# Designing a minibinder against a Bacillaceae nucleotidyltransferase family protein

Target sequence: MDLLKTLSFIANRLSDRNITWGVGGSLLLSFYKIIDKPNDIDILVDEANAAKINEIMSSIGKPKEALSSNPFRTIYFSKYSINDIDIDVMGGLAIQHDEGIYKISFQQESIVAHKKINGVDIPLCSLEDWYILYWLIPNKQEKALLIEKYLEVNGVTYPQLLIEALRQPLPLEVKERVEKLLS

Starting binder sequence: NKQLKKDRRLMLKIYRRMSKVEKGMRAIEKKGGAKKKNSKEYRALKRKLKALEKEMKAALKLYKKHRKQ

Computed backbone of the complex, before any changes:
């Protein structure tokens, strides 16, 4: 079973449970053709849905050890394997940096698009949110730069998400990059 | 796209005005903590912030309209 079939299988199991979630990470980037070969599935969720999503995911996949580490301060983090595909699920994603803690409050407004895969609508996170996250996650700056190039060429679609990011503590370099993208 | 750049620059200008208001509110909070949040000065800043949030919402609506054209 390939990555997209696994994703659509997961989405089917989540779709009628009133769970606010979206696909992010490298898989999101691949949908925009920013990268070629994603290997895993990253999901953001409203942390109020953590118990529901844990129940569903545990019933269809093998739970894996999920250890929180610096700089993460995420409220809900779990890992699963389905057909040798790694799935990370994060609710209340939070990242510590020198200027404070940056938080994603994942809400319905965080879902900016849907992609139909194998007959199933897949809710998508925004590139704008993952742009900020990749600047803050250690060793992910190359992916942040790839998103930056994409947004410079294709335009910022959801400027309000970058504006909301500016209202939180950000490293000076990240703040300057966001302001440049908006100008 | 020149129009979309203008729209984003407007949103950034509104953000900068909001940031100044928020800085003023934090300064009052630092002086008097929770008690100063009910001051006349603090309430005026809170009203100004609310007005700027409405301006931002309108600016975003205009951006979305122009993006579809």
């Amino acid at each position: 079973m390939d990555l997209l079939k696994t994703l659509s299988f997961i989405a089917n199991r989540l779709s009628d449970r009133n769970i606010t979630w979206g696909v992010g990470g490298s898989l999101l980037l691949s949908f925009y053709k920013i990268i070629d070969k994603p290997n895993d599935i990253d999901i953001l969720v409203d942390e109020a849905n953590a118990a529901k999503i844990n129940e569903i995911m545990s019933s269809i996949g093998k739970p894996k050890e999920a250890l929180s580490s610096n700089p993460f301060r995420t409220i809900y983090f779990s890992k699963y394997s389905i057909n040798d595909i790694d799935i990370d699920v994060m609710g209340g994603l939070a990242i510590q940096h020198d200027e404070g803690i940056y938080k994603i409050s994942f809400q319905q407004e965080s879902i900016v698009a849907h992609k139909k895969i194998n007959g199933v609508d897949i809710p998508l996170c925004s590139l704008e949110d993952w742009y900020i996250l990749y600047w803050l996650i250690p060793n992910k700056q190359e992916k942040a730069l790839l998103i930056e190039k994409y947004l410079e060429v294709n335009g910022v679609t959801y400027p309000q998400l970058l504006i909301e990011a500016l209202r939180q503590p950000l490293p000076l370099e990240v703040k300057e990059r966001v302001e440049k993208l908006l100008s | 796209n020149k129009q979309l750049k203008k729209d984003r620059r407007l949103m950034l200008k509104i953000y900068r005005r909001m940031s100044k208001v928020e800085k003023g509110m934090r300064a009052i909070e630092k002086k008097g903590g929770a008690k100063k949040k009910n001051s006349k000065e603090y309430r005026a800043l809170k009203r100004k912030l609310k007005a700027l949030e409405k301006e931002m919402k309108a600016a975003l609506k205009l951006y979305k309209k122009h993006r579809k054209q």

All structures and binding outcomes here come from computation, and none has been measured.

## Around target Arg167 and Leu182

The first step is E53L, in binder helix 3, where Glu53 forms a salt bridge with target Arg167. The variant is predicted to bind about as well as the parent sequence, the best design so far, which at this point is the starting binder. Leucine only grazes Arg167, so this charge pair seems dispensable. Glu53 stays.

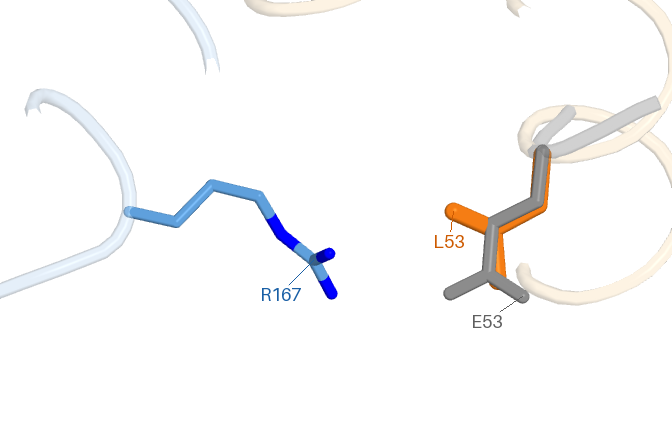
E53L beside target Arg167, with the old side chain gray, the new one orange and target residues blue. In every panel, a dashed line is a polar contact in that particular model; only those that persist from model to model count as bonds in the text.

Next, L12Q replaces a helix 1 leucine that rests against target Glu179 and Leu182. Compared with the parent sequence, the binder shows a predicted loss of affinity. Glutamine reaches only Leu182, and despite added contacts from helix 3, the salt bridge from binder Arg16 to target Glu179 disappears. A polar amide probably fits here less well than leucine, which is retained.

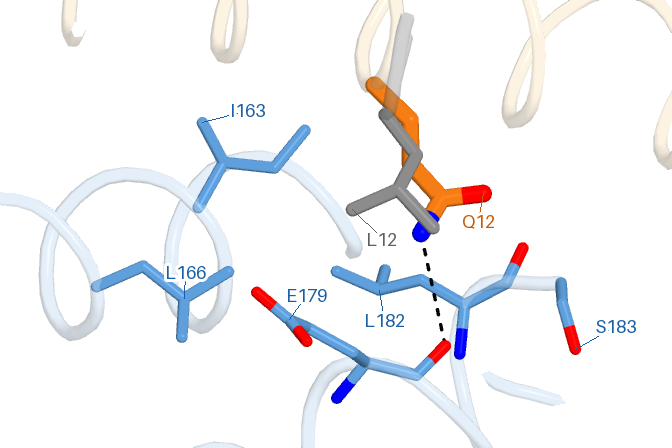
L12Q with target Ile163, Leu166, Glu179, Leu182 and Ser183.

L12I tries an isomer of that leucine against the same target residues. It ranks below the parent sequence for predicted binding. Isoleucine also keeps only Leu182, and the same salt bridge is lost. Since it is hydrophobic but branches closer to the backbone, leucine's shape seems to matter. Leu12 stays.

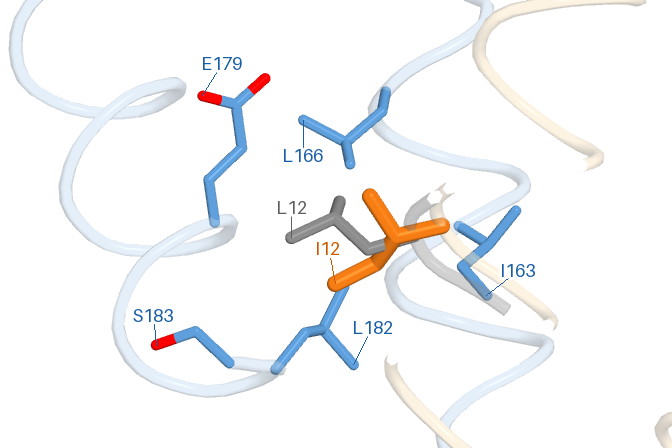
L12I with target Ile163, Leu166, Glu179, Leu182 and Ser183.

## Around target Ile163 and Thr157

M56W puts tryptophan in helix 3, where Met56 lies against target Ile163. Modelling suggests poorer binding. The ring touches target Gln160 as well as Ile163, but contacts shift along helix 1, and binder Met18 loses target Arg167. A rigid aromatic group may disturb a fit that flexible methionine allows, so Met56 remains.

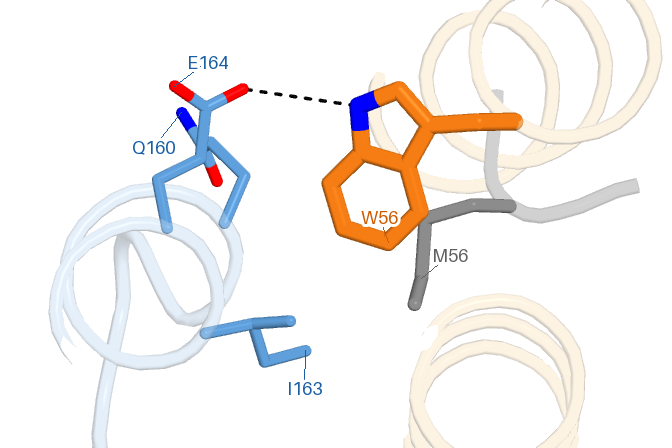
M56W with target Gln160, Ile163 and Glu164.

Y15F removes the hydroxyl from Tyr15 in helix 1, which contacts target Ile163, Leu166 and Arg167 and hydrogen bonds to the Leu166 backbone. Predicted binding is about the same. Phenylalanine loses the hydrogen bond but keeps the packing, suggesting that the ring matters more than the hydroxyl. The parent sequence stands.

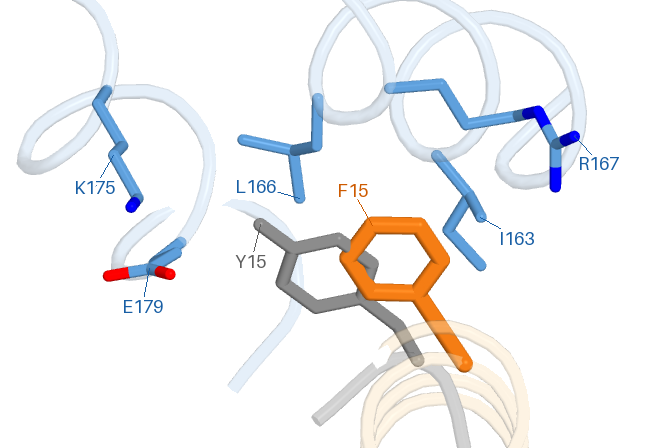
Y15F with target Ile163, Leu166, Arg167, Lys175 and Glu179.

Near the end of helix 3, R67Y replaces an arginine that leans on target Thr157 and hydrogen bonds to its backbone. Computed affinity stays level with the parent sequence. Tyrosine also touches Thr157 and hydrogen bonds to it, so a positive charge appears unnecessary. The change is not adopted.

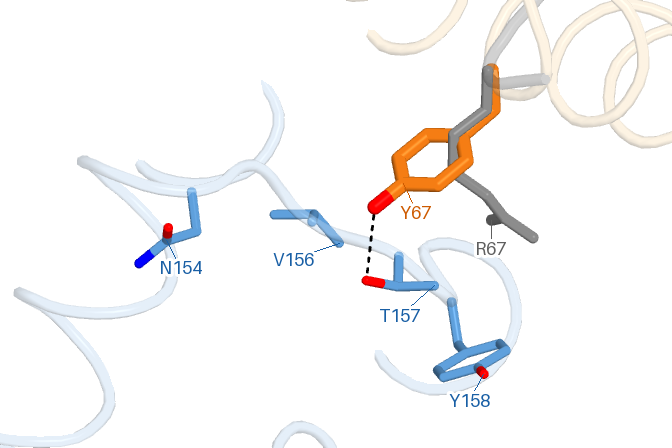
R67Y with target Asn154, Val156, Thr157 and Tyr158.

M11W alters helix 1 where Met11 nestles against target Pro159 and Ile163. The variant ranks far below the parent sequence for predicted binding. No reliable bound arrangement emerges, so there are no new contacts to interpret. The large ring may simply not fit, and Met11 is kept.

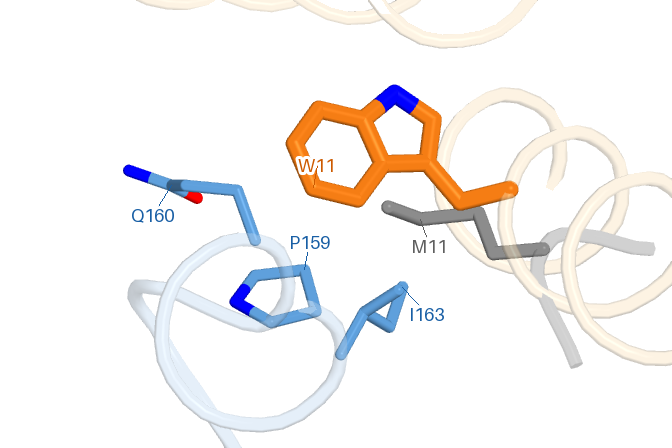
M11W with target Pro159, Gln160 and Ile163.

R67A trims away the arginine side chain that meets target Thr157. The calculation suggests essentially unchanged binding. Alanine makes no lasting contact with the target. Together with the tyrosine result, this implies that position 67 contributes little, even though it can form a hydrogen bond. Arg67 stays.

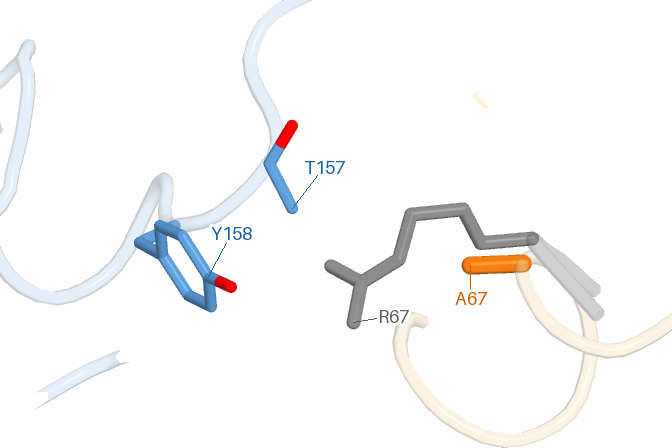
R67A with target Thr157 and Tyr158.

## The Arg167 edge and binder helix 2

M18D introduces a negative charge in helix 1, where Met18 lies against target Arg167. The modelled interface binds about as well as before. Aspartate forms a salt bridge with Arg167 while binder Glu53 loses its own, so one charge pair may merely replace another. Met18 remains.

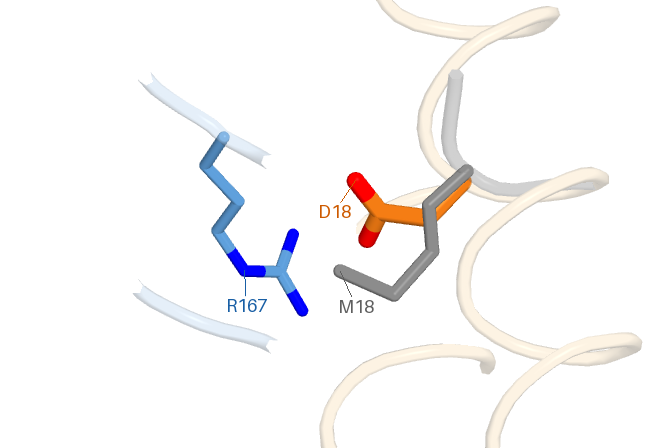
M18D beside target Arg167.

K36G removes the side chain of a helix 2 lysine that has no persistent contact with the target. Predicted affinity matches that of the parent sequence. Glycine stays clear of the target too, which probably explains the neutral result. The change is set aside.

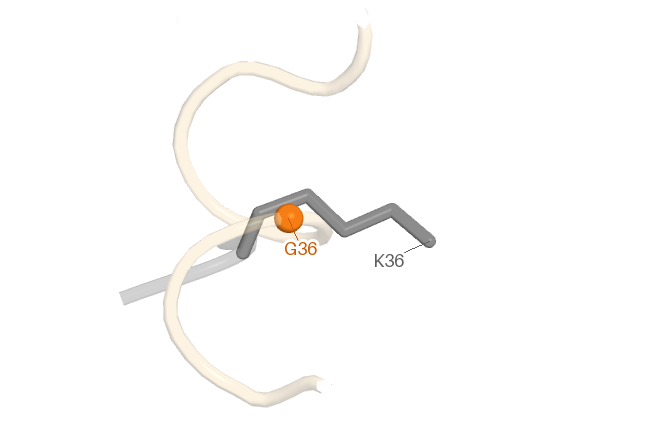
K36G, with no target residue near enough to be drawn.

L49I changes a helix 3 leucine that only brushes target Arg167. The variant and the parent sequence rank about equally for predicted binding. Isoleucine makes no regular contact, but there was apparently little to lose. Leu49 stays.

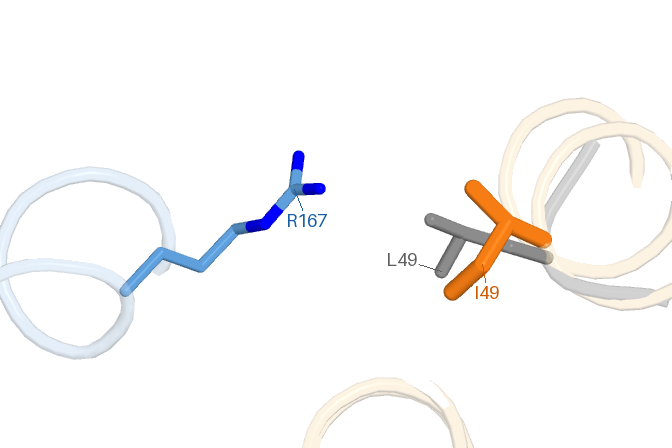
L49I beside target Arg167.

E22D shortens the helix 1 glutamate that forms a salt bridge with target Arg167. Modelling suggests better binding, and this variant becomes the parent sequence. Aspartate has no stable contact with the target. Elsewhere, binder Tyr63 gains packing and a backbone hydrogen bond at target Thr157, while binder Arg8 gains contact with target Val156 and loses its hydrogen bond to target Leu182. The binder may settle differently, but the contacts do not clearly explain the gain.

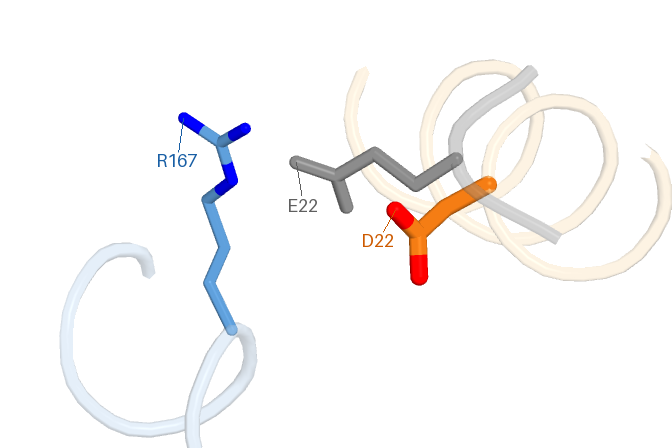
E22D beside target Arg167.

## Around target Glu179 and Gln160

With Asp22 in place, R16A removes the helix 1 arginine that pairs with target Glu179. The variant is predicted to bind worse. Alanine cannot hold on to the target, and binder Lys5 and Met11 lose touch with target Ser183 and Gln160, respectively. The missing charge pair or these wider shifts could be responsible. Arg16 is retained.

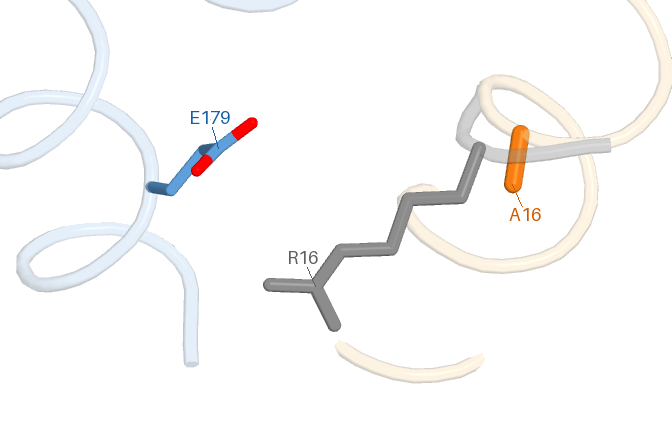
R16A beside target Glu179.

M11S puts a small polar residue in place of Met11, which in this parent sequence contacts target Pro159, Gln160 and Ile163. Computed affinity falls. Serine only skims Ile163, binder Tyr15 loses that residue, and binder Tyr63 lets go of target Thr157. Serine probably leaves a hydrophobic space unfilled, so Met11 stays.

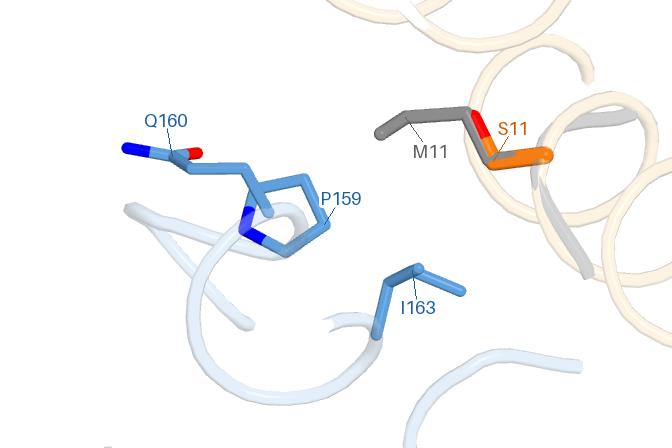
M11S with target Pro159, Gln160 and Ile163.

M11I offers the same target residues a branched hydrophobic side chain. It ranks about level with the parent sequence for predicted binding. Isoleucine misses Gln160 but retains Pro159 and Ile163. Taken with tryptophan and serine, this suggests a need for a medium-sized nonpolar group. Methionine is kept.

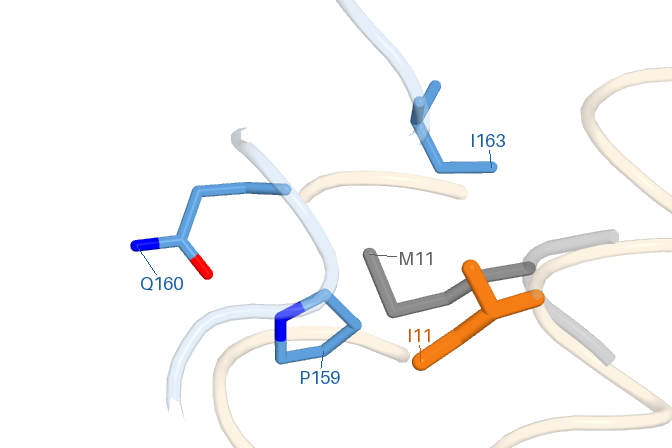
M11I with target Pro159, Gln160 and Ile163.

L60N places an amide in helix 3, where Leu60 rests against target Gln160. The calculation suggests better binding, and the change joins E22D in the parent sequence. Asparagine still contacts Gln160. Binder Arg8 regains its hydrogen bond to the target Leu182 backbone, and binder Leu12 moves from target Glu179 to Ser183. A polar neighbor may suit glutamine, although no hydrogen bond between them appears. The salt bridge from binder Arg16 to target Glu179 is lost, so that pair is not essential in every design.

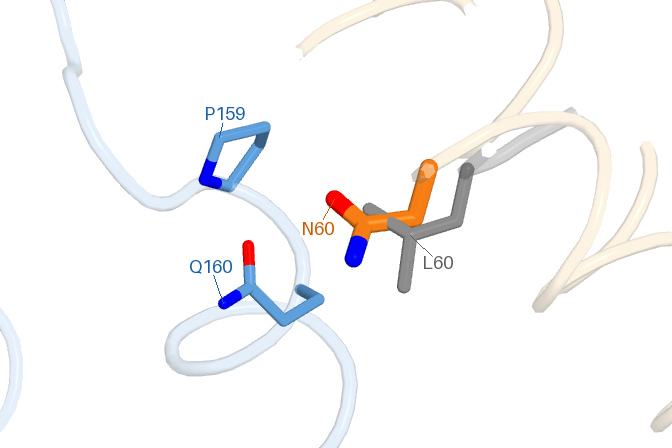
L60N with target Pro159 and Gln160.

M56F puts phenylalanine in place of the methionine lying against target Ile163. The variant is predicted to bind far worse than the parent sequence. Like tryptophan, the ring touches both Gln160 and Ile163, and here the Arg16 salt bridge returns, so the contacts do not explain the drop. The two aromatics were tried in different parent sequences, but both suggest that a rigid ring is a poor fit. Met56 stays.

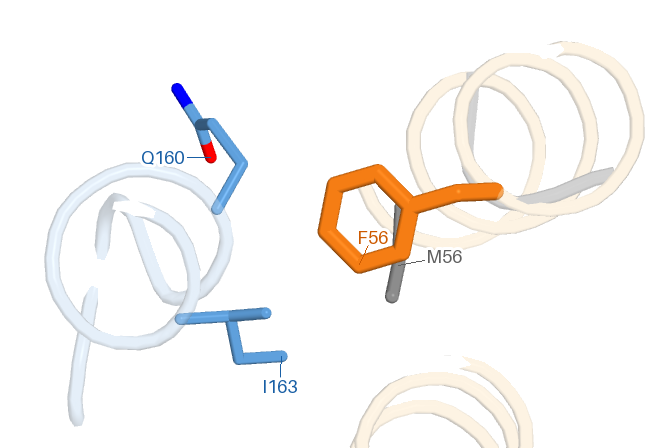
M56F with target Gln160 and Ile163.

## The whole interface

The best design carries E22D and L60N. It has a confidently modelled interface and is predicted to bind better than the starting binder.

Final binder sequence: NKQLKKDRRLMLKIYRRMSKVDKGMRAIEKKGGAKKKNSKEYRALKRKLKALEKEMKAANKLYKKHRKQ

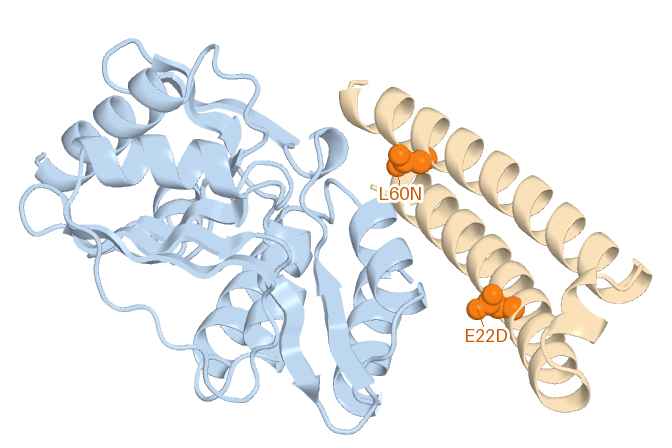
The final complex, with the target pale blue, the binder pale orange and the side chains that differ from the start as orange spheres.

The predictions favor a close hydrophobic fit of binder helices 1 and 3 against target Pro159, Ile163, Leu166 and Leu182. That means methionine or isoleucine at binder position 11, leucine at 12 and methionine at 56, with either tyrosine or phenylalanine at 15. Binder Arg8 and Tyr63 hydrogen bond to the target backbone at Leu182 and Val156, respectively, but neither was varied, so their importance is untested.

Among the polar contacts, the predictions favor asparagine over leucine at binder position 60, beside target Gln160, and aspartate over glutamate at 22. They also prefer arginine to alanine at 16, although its salt bridge comes and goes. Salt bridges to target Arg167 bring no evident advantage, and binder positions 18, 36, 49, 53 and 67 tolerate the changes tried. The changes the predictions argue against most strongly are tryptophan at 11 and phenylalanine at 56, followed by tryptophan at 56, serine at 11, glutamine or isoleucine at 12, and alanine at 16.